Researcher: The target is a DUF4158 domain-containing protein from Gammaproteobacteria, and the binder is a 63-residue minibinder.

Target sequence: MVVKNKLLTILSGAEQEALYGLPDFDDGQQLEYLSLSEAELSLATSRPGIDAQVYCILQISYFKVKHAFFRFAWTLDVESDVAFVLSRYFHSEVFEPEAITDHEHYTQRRQIAKLFGYRPWSKEFLHQLTQQAAQVARRDVTPGFVASELIVWLHEHKIIRPGYTTL

Starting design: MTEKYRKRLREMMEQIVSPELKKFFEELSKAIEKNAKAEGRSPSEIAARLIGVAILLLIFFPR

Backbone model:
Amino acid sequence: MVVKNKLLTILSGAEQEALYGLPDFDDGQQLEYLSLSEAELSLATSRPGIDAQVYCILQISYFKVKHAFFRFAWTLDVESDVAFVLSRYFHSEVFEPEAITDHEHYTQRRQIAKLFGYRPWSKEFLHQLTQQAAQVARRDVTPGFVASELIVWLHEHKIIRPGYTTL
Amino acid sequence: MTEKYRKRLREMMEQIVSPELKKFFEELSKAIEKNAKAEGRSPSEIAARLIGVAILLLIFFPR
């Protein structure tokens, strides 16, 4: 039995997690990234209700680290960060969150991109990115290296990177 | 070196399922090969550039 095409995934699980995975903050990173600026906090507190506000604080913080947006649920993956946020910004409030709607998620995404000056993806960027990929590959054809360099290029040009949506 | 890269490129291209992206890659590959040959670039460097573009398409356009 032929189990799989050996080219179905060009990045290792570790590489996928490093490049596209939800951040896993240690205590120092929580202090650094979950401590919002005045403008960042103003955006987050503009959201309707505590669920959307906590979600927005996390999304801003994750964007600052990965320069990408995440559609996440209220699971163990974010539990420590939620606790930090509640303690710092929402003293003694009961937090029994419901799932964030797609509408709220995409509204936050647009507002955060605007706050940080990021441009939406457009077809003209594909040509520039292909030139960059060809140039980067002259140094190393390892998929993780090429992907990392292209993500750096997108960040330097403040272009919202496409998610690795099939992960 | 060159044959190793070309085999790898062929395997990557089999993973690009979109006919539009395959056509895009084929046209871009012709331009890359033409320009690189005019610059005097080695066959292995040309293959590496094509692998870089294939990686881009697989990462950002996986369907």

How does the starting design sit?

Modeller: Its third helix supplies most contacts. Binder I55, L56, I59 and F60 cover a hydrophobic surface including target I10, V146 and L150, while binder R41, E45 and R49 gather around target R138. All structures and binding effects here are computed, not measured, and may be mistaken. Each candidate is compared with the reference, the best design so far.

Researcher: What do I55Y and I59L do together?

Modeller: They are predicted to diminish binding sharply. Both isoleucines lie against target I10, with binder I59 also reaching target L11, Y20 and A147. The candidate has no reliable placement, so poor fit of the reshaped side chains is only a guess.

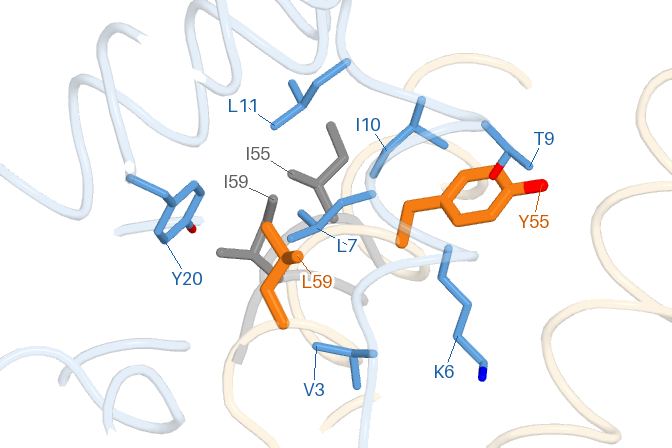
I55Y and I59L near target I10, L11 and Y20, with old side chains gray, new ones orange and target residues blue. These views use one predicted model apiece and draw its polar contacts as dashes; some don't hold up in repeat predictions, and the text doesn't count them.

Researcher: And N35E with L56V?

Modeller: This pair is predicted to boost binding and becomes the reference. The shorter valine keeps target L129 and T130 but gives up A133 and L150, while binder position 35 has no stable partner before or after. These contacts don't explain the gain.

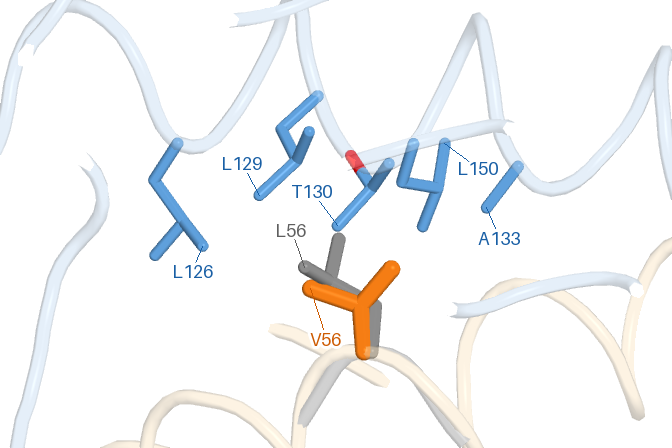
L56V among target L129, T130, A133 and L150.

Researcher: How about E45R and I59V?

Modeller: Predicted binding diminishes greatly. Binder E45 trades its salt bridge with target R138 for a like-charge encounter, and the smaller residue at 59 no longer reaches target L7 or L11. Repulsion, lost packing or both could be responsible.

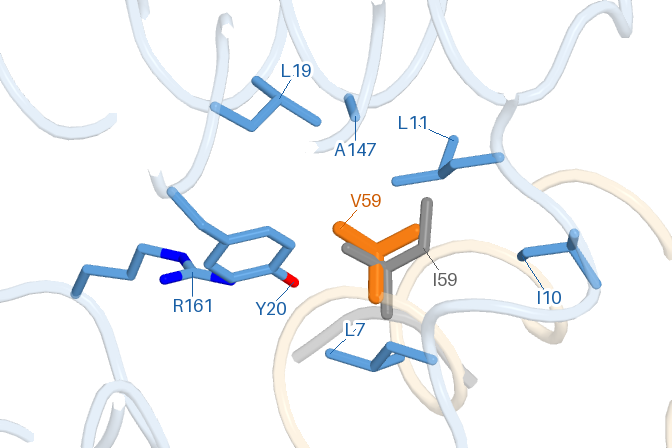
I59V beside target L7, I10, L11, Y20 and A147.

Researcher: What about E45Q with L57S?

Modeller: They are expected to diminish binding severely, and no dependable pose emerges. Neutral glutamine cannot keep the salt bridge to target R138. Binder L57 has no regular target contact, so serine there might instead unsettle the binder's own fold.

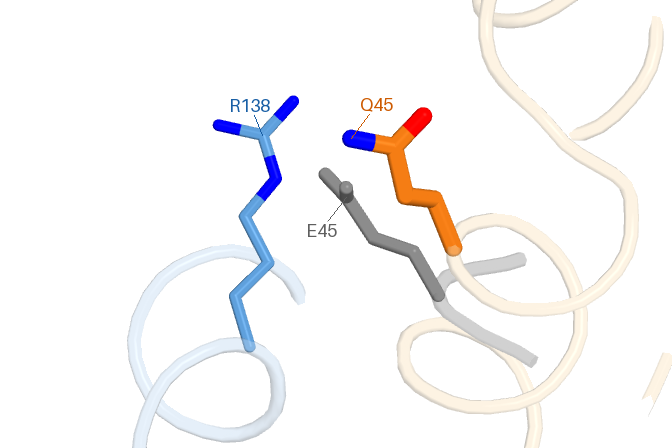
E45Q next to target R138.

Researcher: Suppose E45L comes with A48D.

Modeller: Modelled binding diminishes steeply, and the placement is uncertain. Leucine cannot form the bridge to target R138, and aspartate puts a charge where alanine grazes target A137 and V141. Their separate costs are unknown.

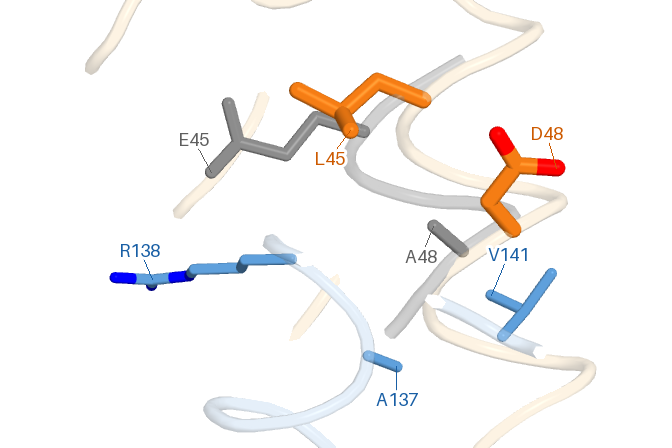
A48D and E45L by target A137, R138 and V141.

Researcher: What happens with A48K, R49E and R63S?

Modeller: The trio is predicted to boost binding and is carried forward. Binder E49 turns a like-charge pairing with target R138 into a salt bridge, as binder E45 loses its own. The new lysine lies along target R138 and V141, and R63S removes a faint contact with target Y164. Better charge matching and packing are plausible causes, though no replacement is isolated.

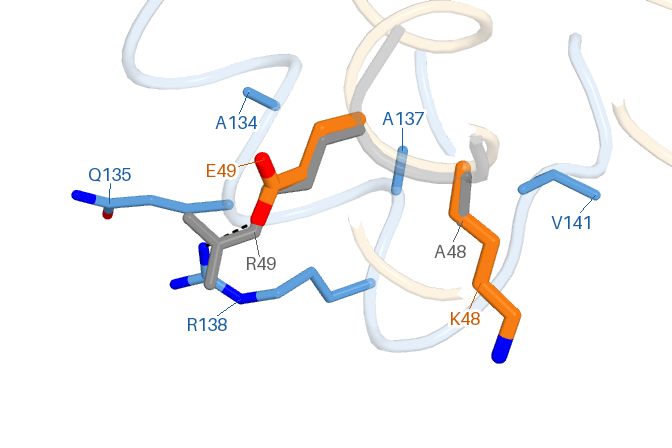
R49E and A48K with target A134, R138 and V141.

Researcher: And R41W alone?

Modeller: It is predicted to diminish binding strongly. Tryptophan removes a positive charge near target R138 and rests against that residue, which looks favorable locally. Binder I59 loses its packing with target Y20, but the contacts hardly account for so large a drop.

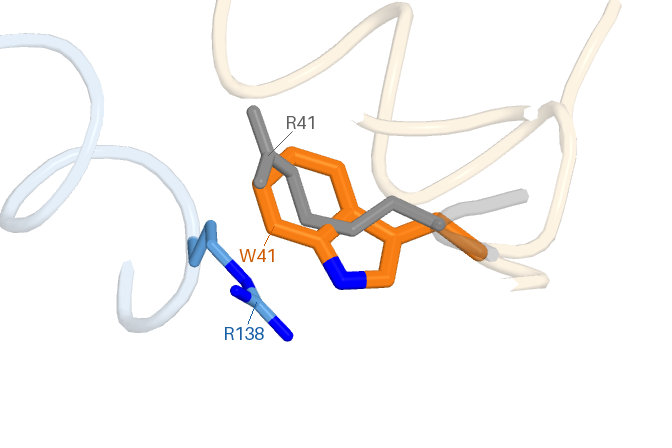
R41W beside target R138.

Researcher: How do Y5L, M13E and V17K fare?

Modeller: Predicted binding is essentially unchanged, so the reference stays. Binder Y5 only brushes target V141, and leucine loses that touch. The other two positions have no lasting target contact in either form, which may explain their tolerance of charge.

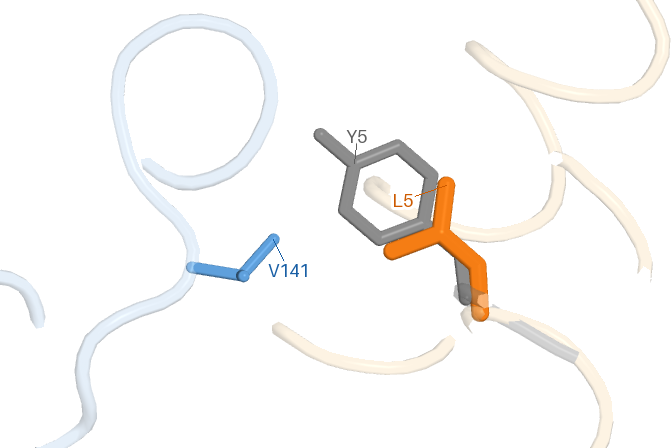
Y5L near target V141.

Researcher: What of K48R, I51V and P62A?

Modeller: Together they diminish predicted binding. Binder R48 hydrogen-bonds to the backbone of target A137 but loses lysine's packing against target R138. Binder V51 still meets target V141, and the new alanine touches target K6. Fresh contacts evidently need not add up to a gain.

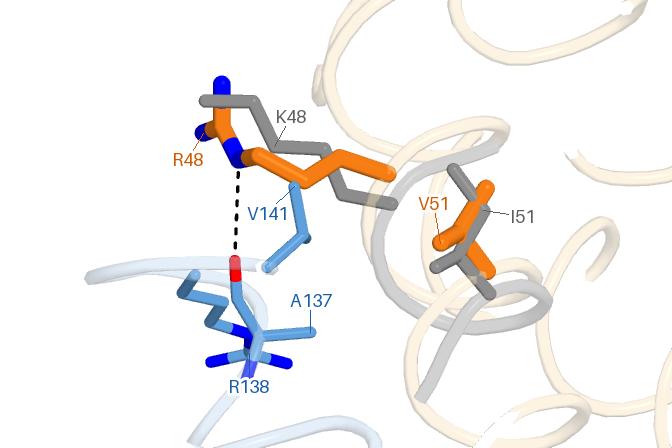
K48R and I51V alongside target A137, R138 and V141.

Researcher: And R8L with E49S?

Modeller: Binding is expected to hold about level, and neither is kept. Serine exchanges the salt bridge with target R138 for a hydrogen bond to the backbone of target A134, which may compensate. Binder position 8 skims target V141 either way.

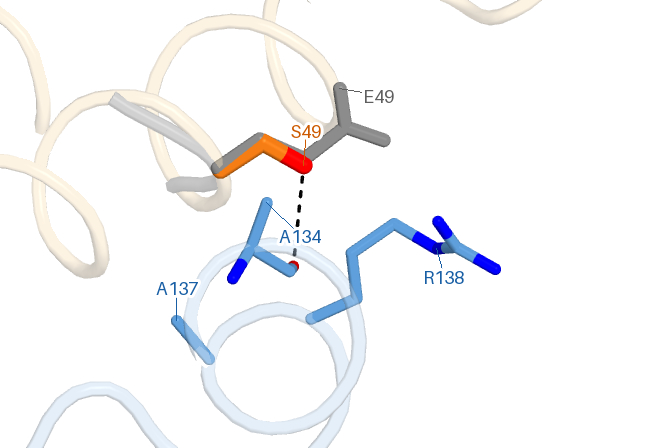
E49S by target A134, A137 and R138.

Researcher: What follows from L28S and F61Y?

Modeller: They leave modelled binding much the same, so the reference stands. Serine loses target T130, and tyrosine keeps target L126 while dropping W121 and P162. Those lost contacts appear dispensable in this setting.

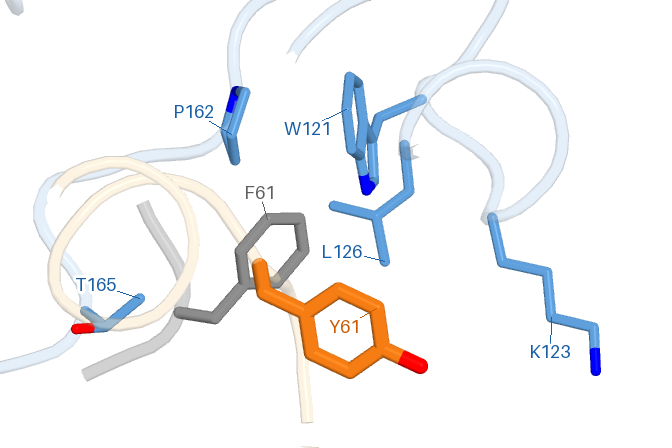
F61Y near target W121, L126 and P162.

Researcher: Take R8A, E49L and I51K.

Modeller: These are predicted to diminish binding heavily, with no trustworthy pose. Leucine cannot pair its way into a salt bridge with target R138, and lysine brings charge to a position facing hydrophobic target V141. Either could be costly, whereas binder R8 has only light contacts to lose.

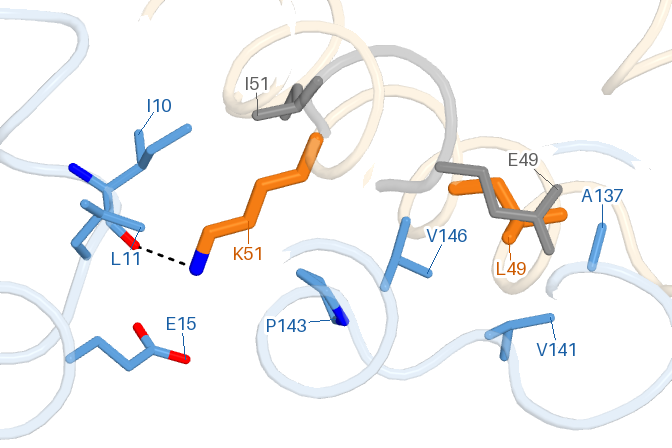
E49L and I51K with target I10, V141 and P143, the old binder laid onto the new pose.

Researcher: What does I51F do by itself?

Modeller: Computed binding diminishes markedly. Phenylalanine still contacts target V141, but binder K48 comes away from target R138. The ring may be too bulky for the space isoleucine fills, disturbing its neighbors.

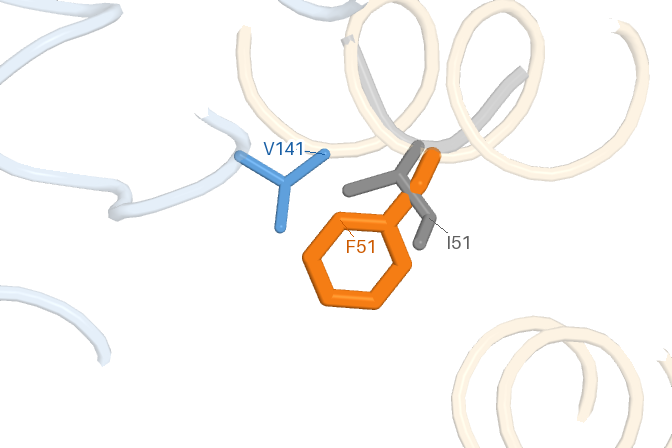
I51F against target V141.

Researcher: And I55M?

Modeller: No real change in binding is predicted, so isoleucine remains. Methionine keeps target P143 and V146 and adds V141. A flexible hydrophobic chain seems to fit this patch about equally well.

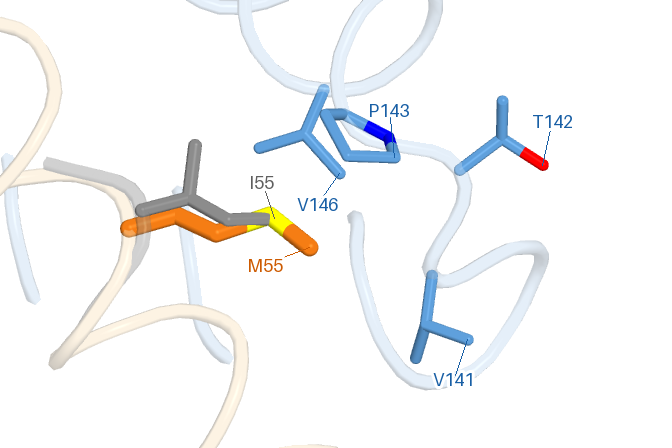
I55M among target V141, P143 and V146.

Researcher: How does a candidate with L21V, G52Y and F61T compare?

Modeller: Its predicted binding is greatly diminished, and the pose moves. Tyrosine presses against target A133, A134 and A137, where glycine makes only slight contact. Threonine leaves target W121 and L126 and forms backbone hydrogen bonds with target P162 and Y164, while valine also meets Y164. Tyrosine's bulk may displace the helix, but its effect is not isolated.

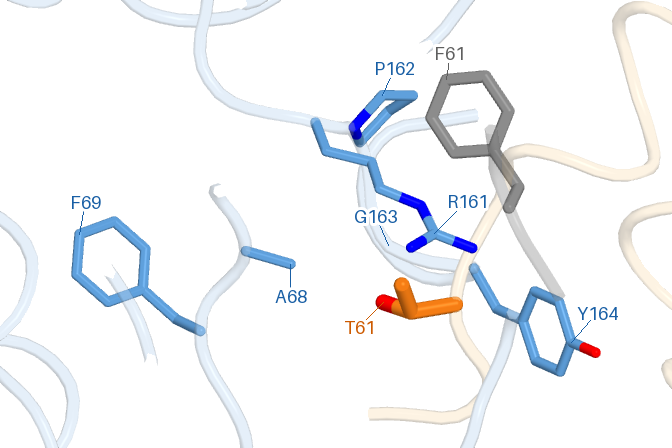
F61T near target R161, P162 and Y164, the old binder laid onto the new pose.

Researcher: What about F24K?

Modeller: That replacement is predicted to boost binding and joins the reference. Lysine keeps target L126 but releases H127 and T130. Binder L28 now reaches target L126, and binder I32 reaches target T130, although binder V56 loses contacts. Removing the ring may let the second helix settle more favorably.

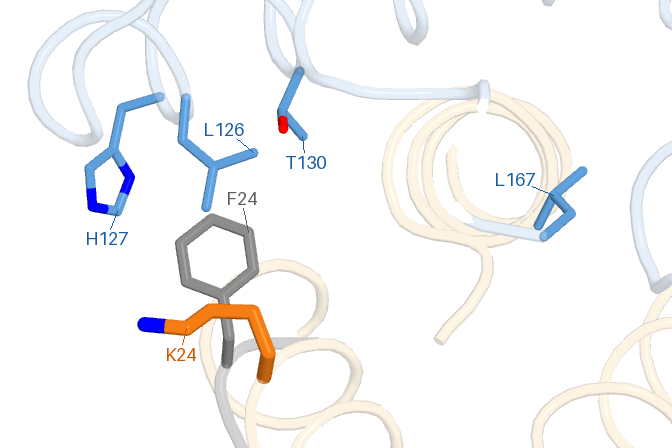
F24K beside target L126, H127 and T130.

Researcher: And R41K, K48V and E49S together?

Modeller: They are expected to diminish binding. Binder K41 remains a positive charge near target R138, and valine touches target A137, R138 and V141. Serine offers R138 a hydrogen bond in place of the salt bridge. Since E49S is tolerated alongside R8L, the loss may depend on its companions here.

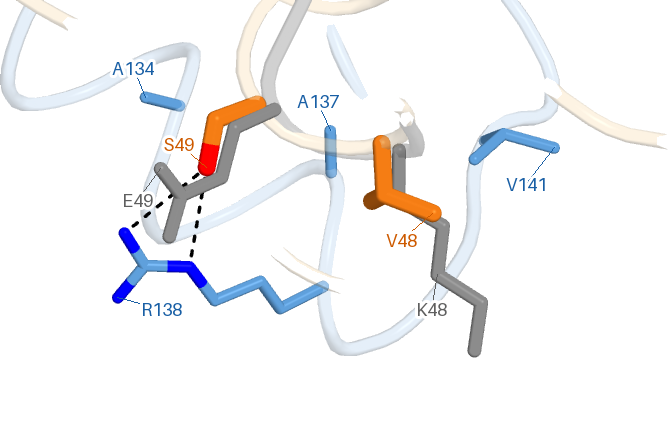
K48V and E49S with target A134, A137, R138 and V141.

Researcher: What do L28V and E49F give?

Modeller: Binding diminishes in the prediction. Valine holds target T130 but loses L126. Phenylalanine covers target A134 and R138 without offering a polar partner, and binder E45 takes over the salt bridge. Either replacement could carry the cost.

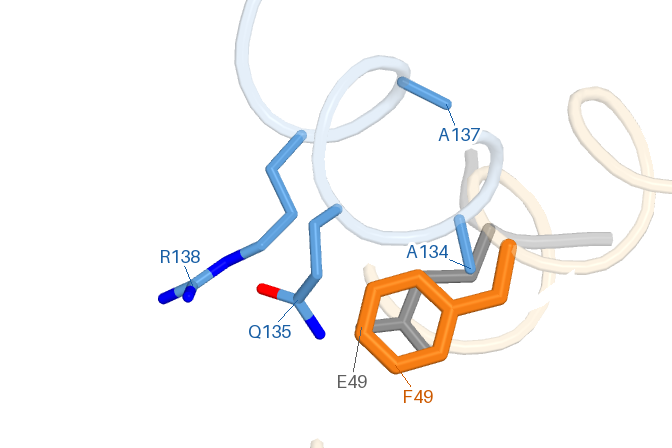
E49F next to target A134 and R138.

Researcher: How about M12L?

Modeller: Predicted binding stays about where it is, and the reference is retained. Both hydrophobic side chains merely graze target I10, consistent with a peripheral position.

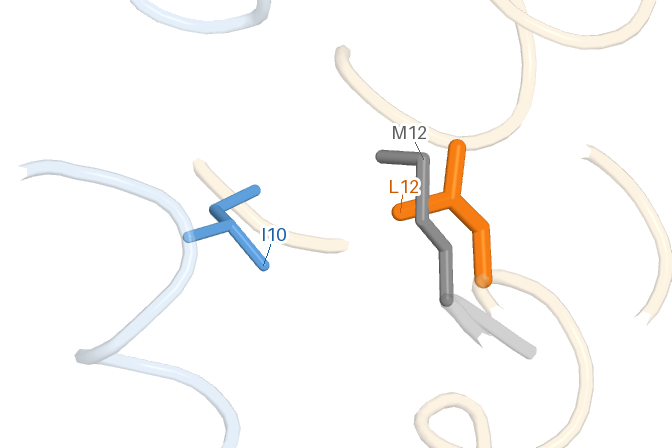
M12L near target I10.

Researcher: Which design is best overall?

Modeller: The one carrying F24K, N35E, A48K, R49E, L56V and R63S, which together are predicted to boost binding greatly over the start.

Final design: MTEKYRKRLREMMEQIVSPELKKKFEELSKAIEKEAKAEGRSPSEIAKELIGVAIVLLIFFPS

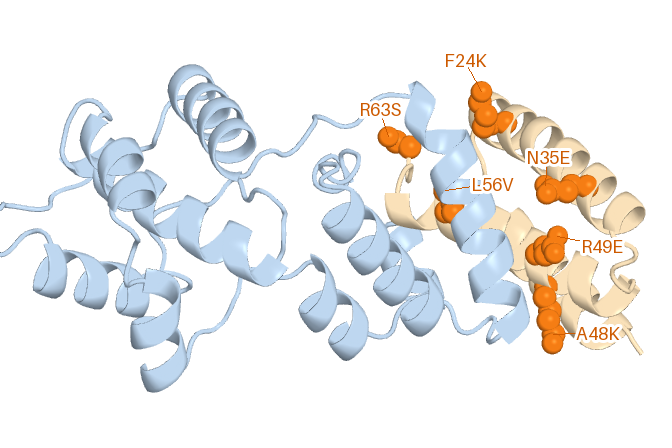
The whole final complex, with the target pale blue, the binder pale orange and side chains that differ from the start as orange spheres.

Researcher: So what does this target want from a binder?

Modeller: The predictions favor a hydrophobic face on the third helix: binder I51 on target V141, isoleucine or methionine at 55 on target P143 and V146, binder I59 among target L7, I10, L11 and Y20, and binder F60 on target L150 and L154. Valine serves at 56, and on the second helix lysine is preferred to phenylalanine at 24.

Around target R138, they favor keeping binder R41 and pairing lysine at 48 with glutamate at 49, though serine at 49 can be tolerated. The clearest things to avoid are tryptophan at 41 and phenylalanine at 51, each predicted to be costly alone. Replacing binder E45 or I59, or enlarging G52, also looks risky, although that evidence comes only from combined replacements.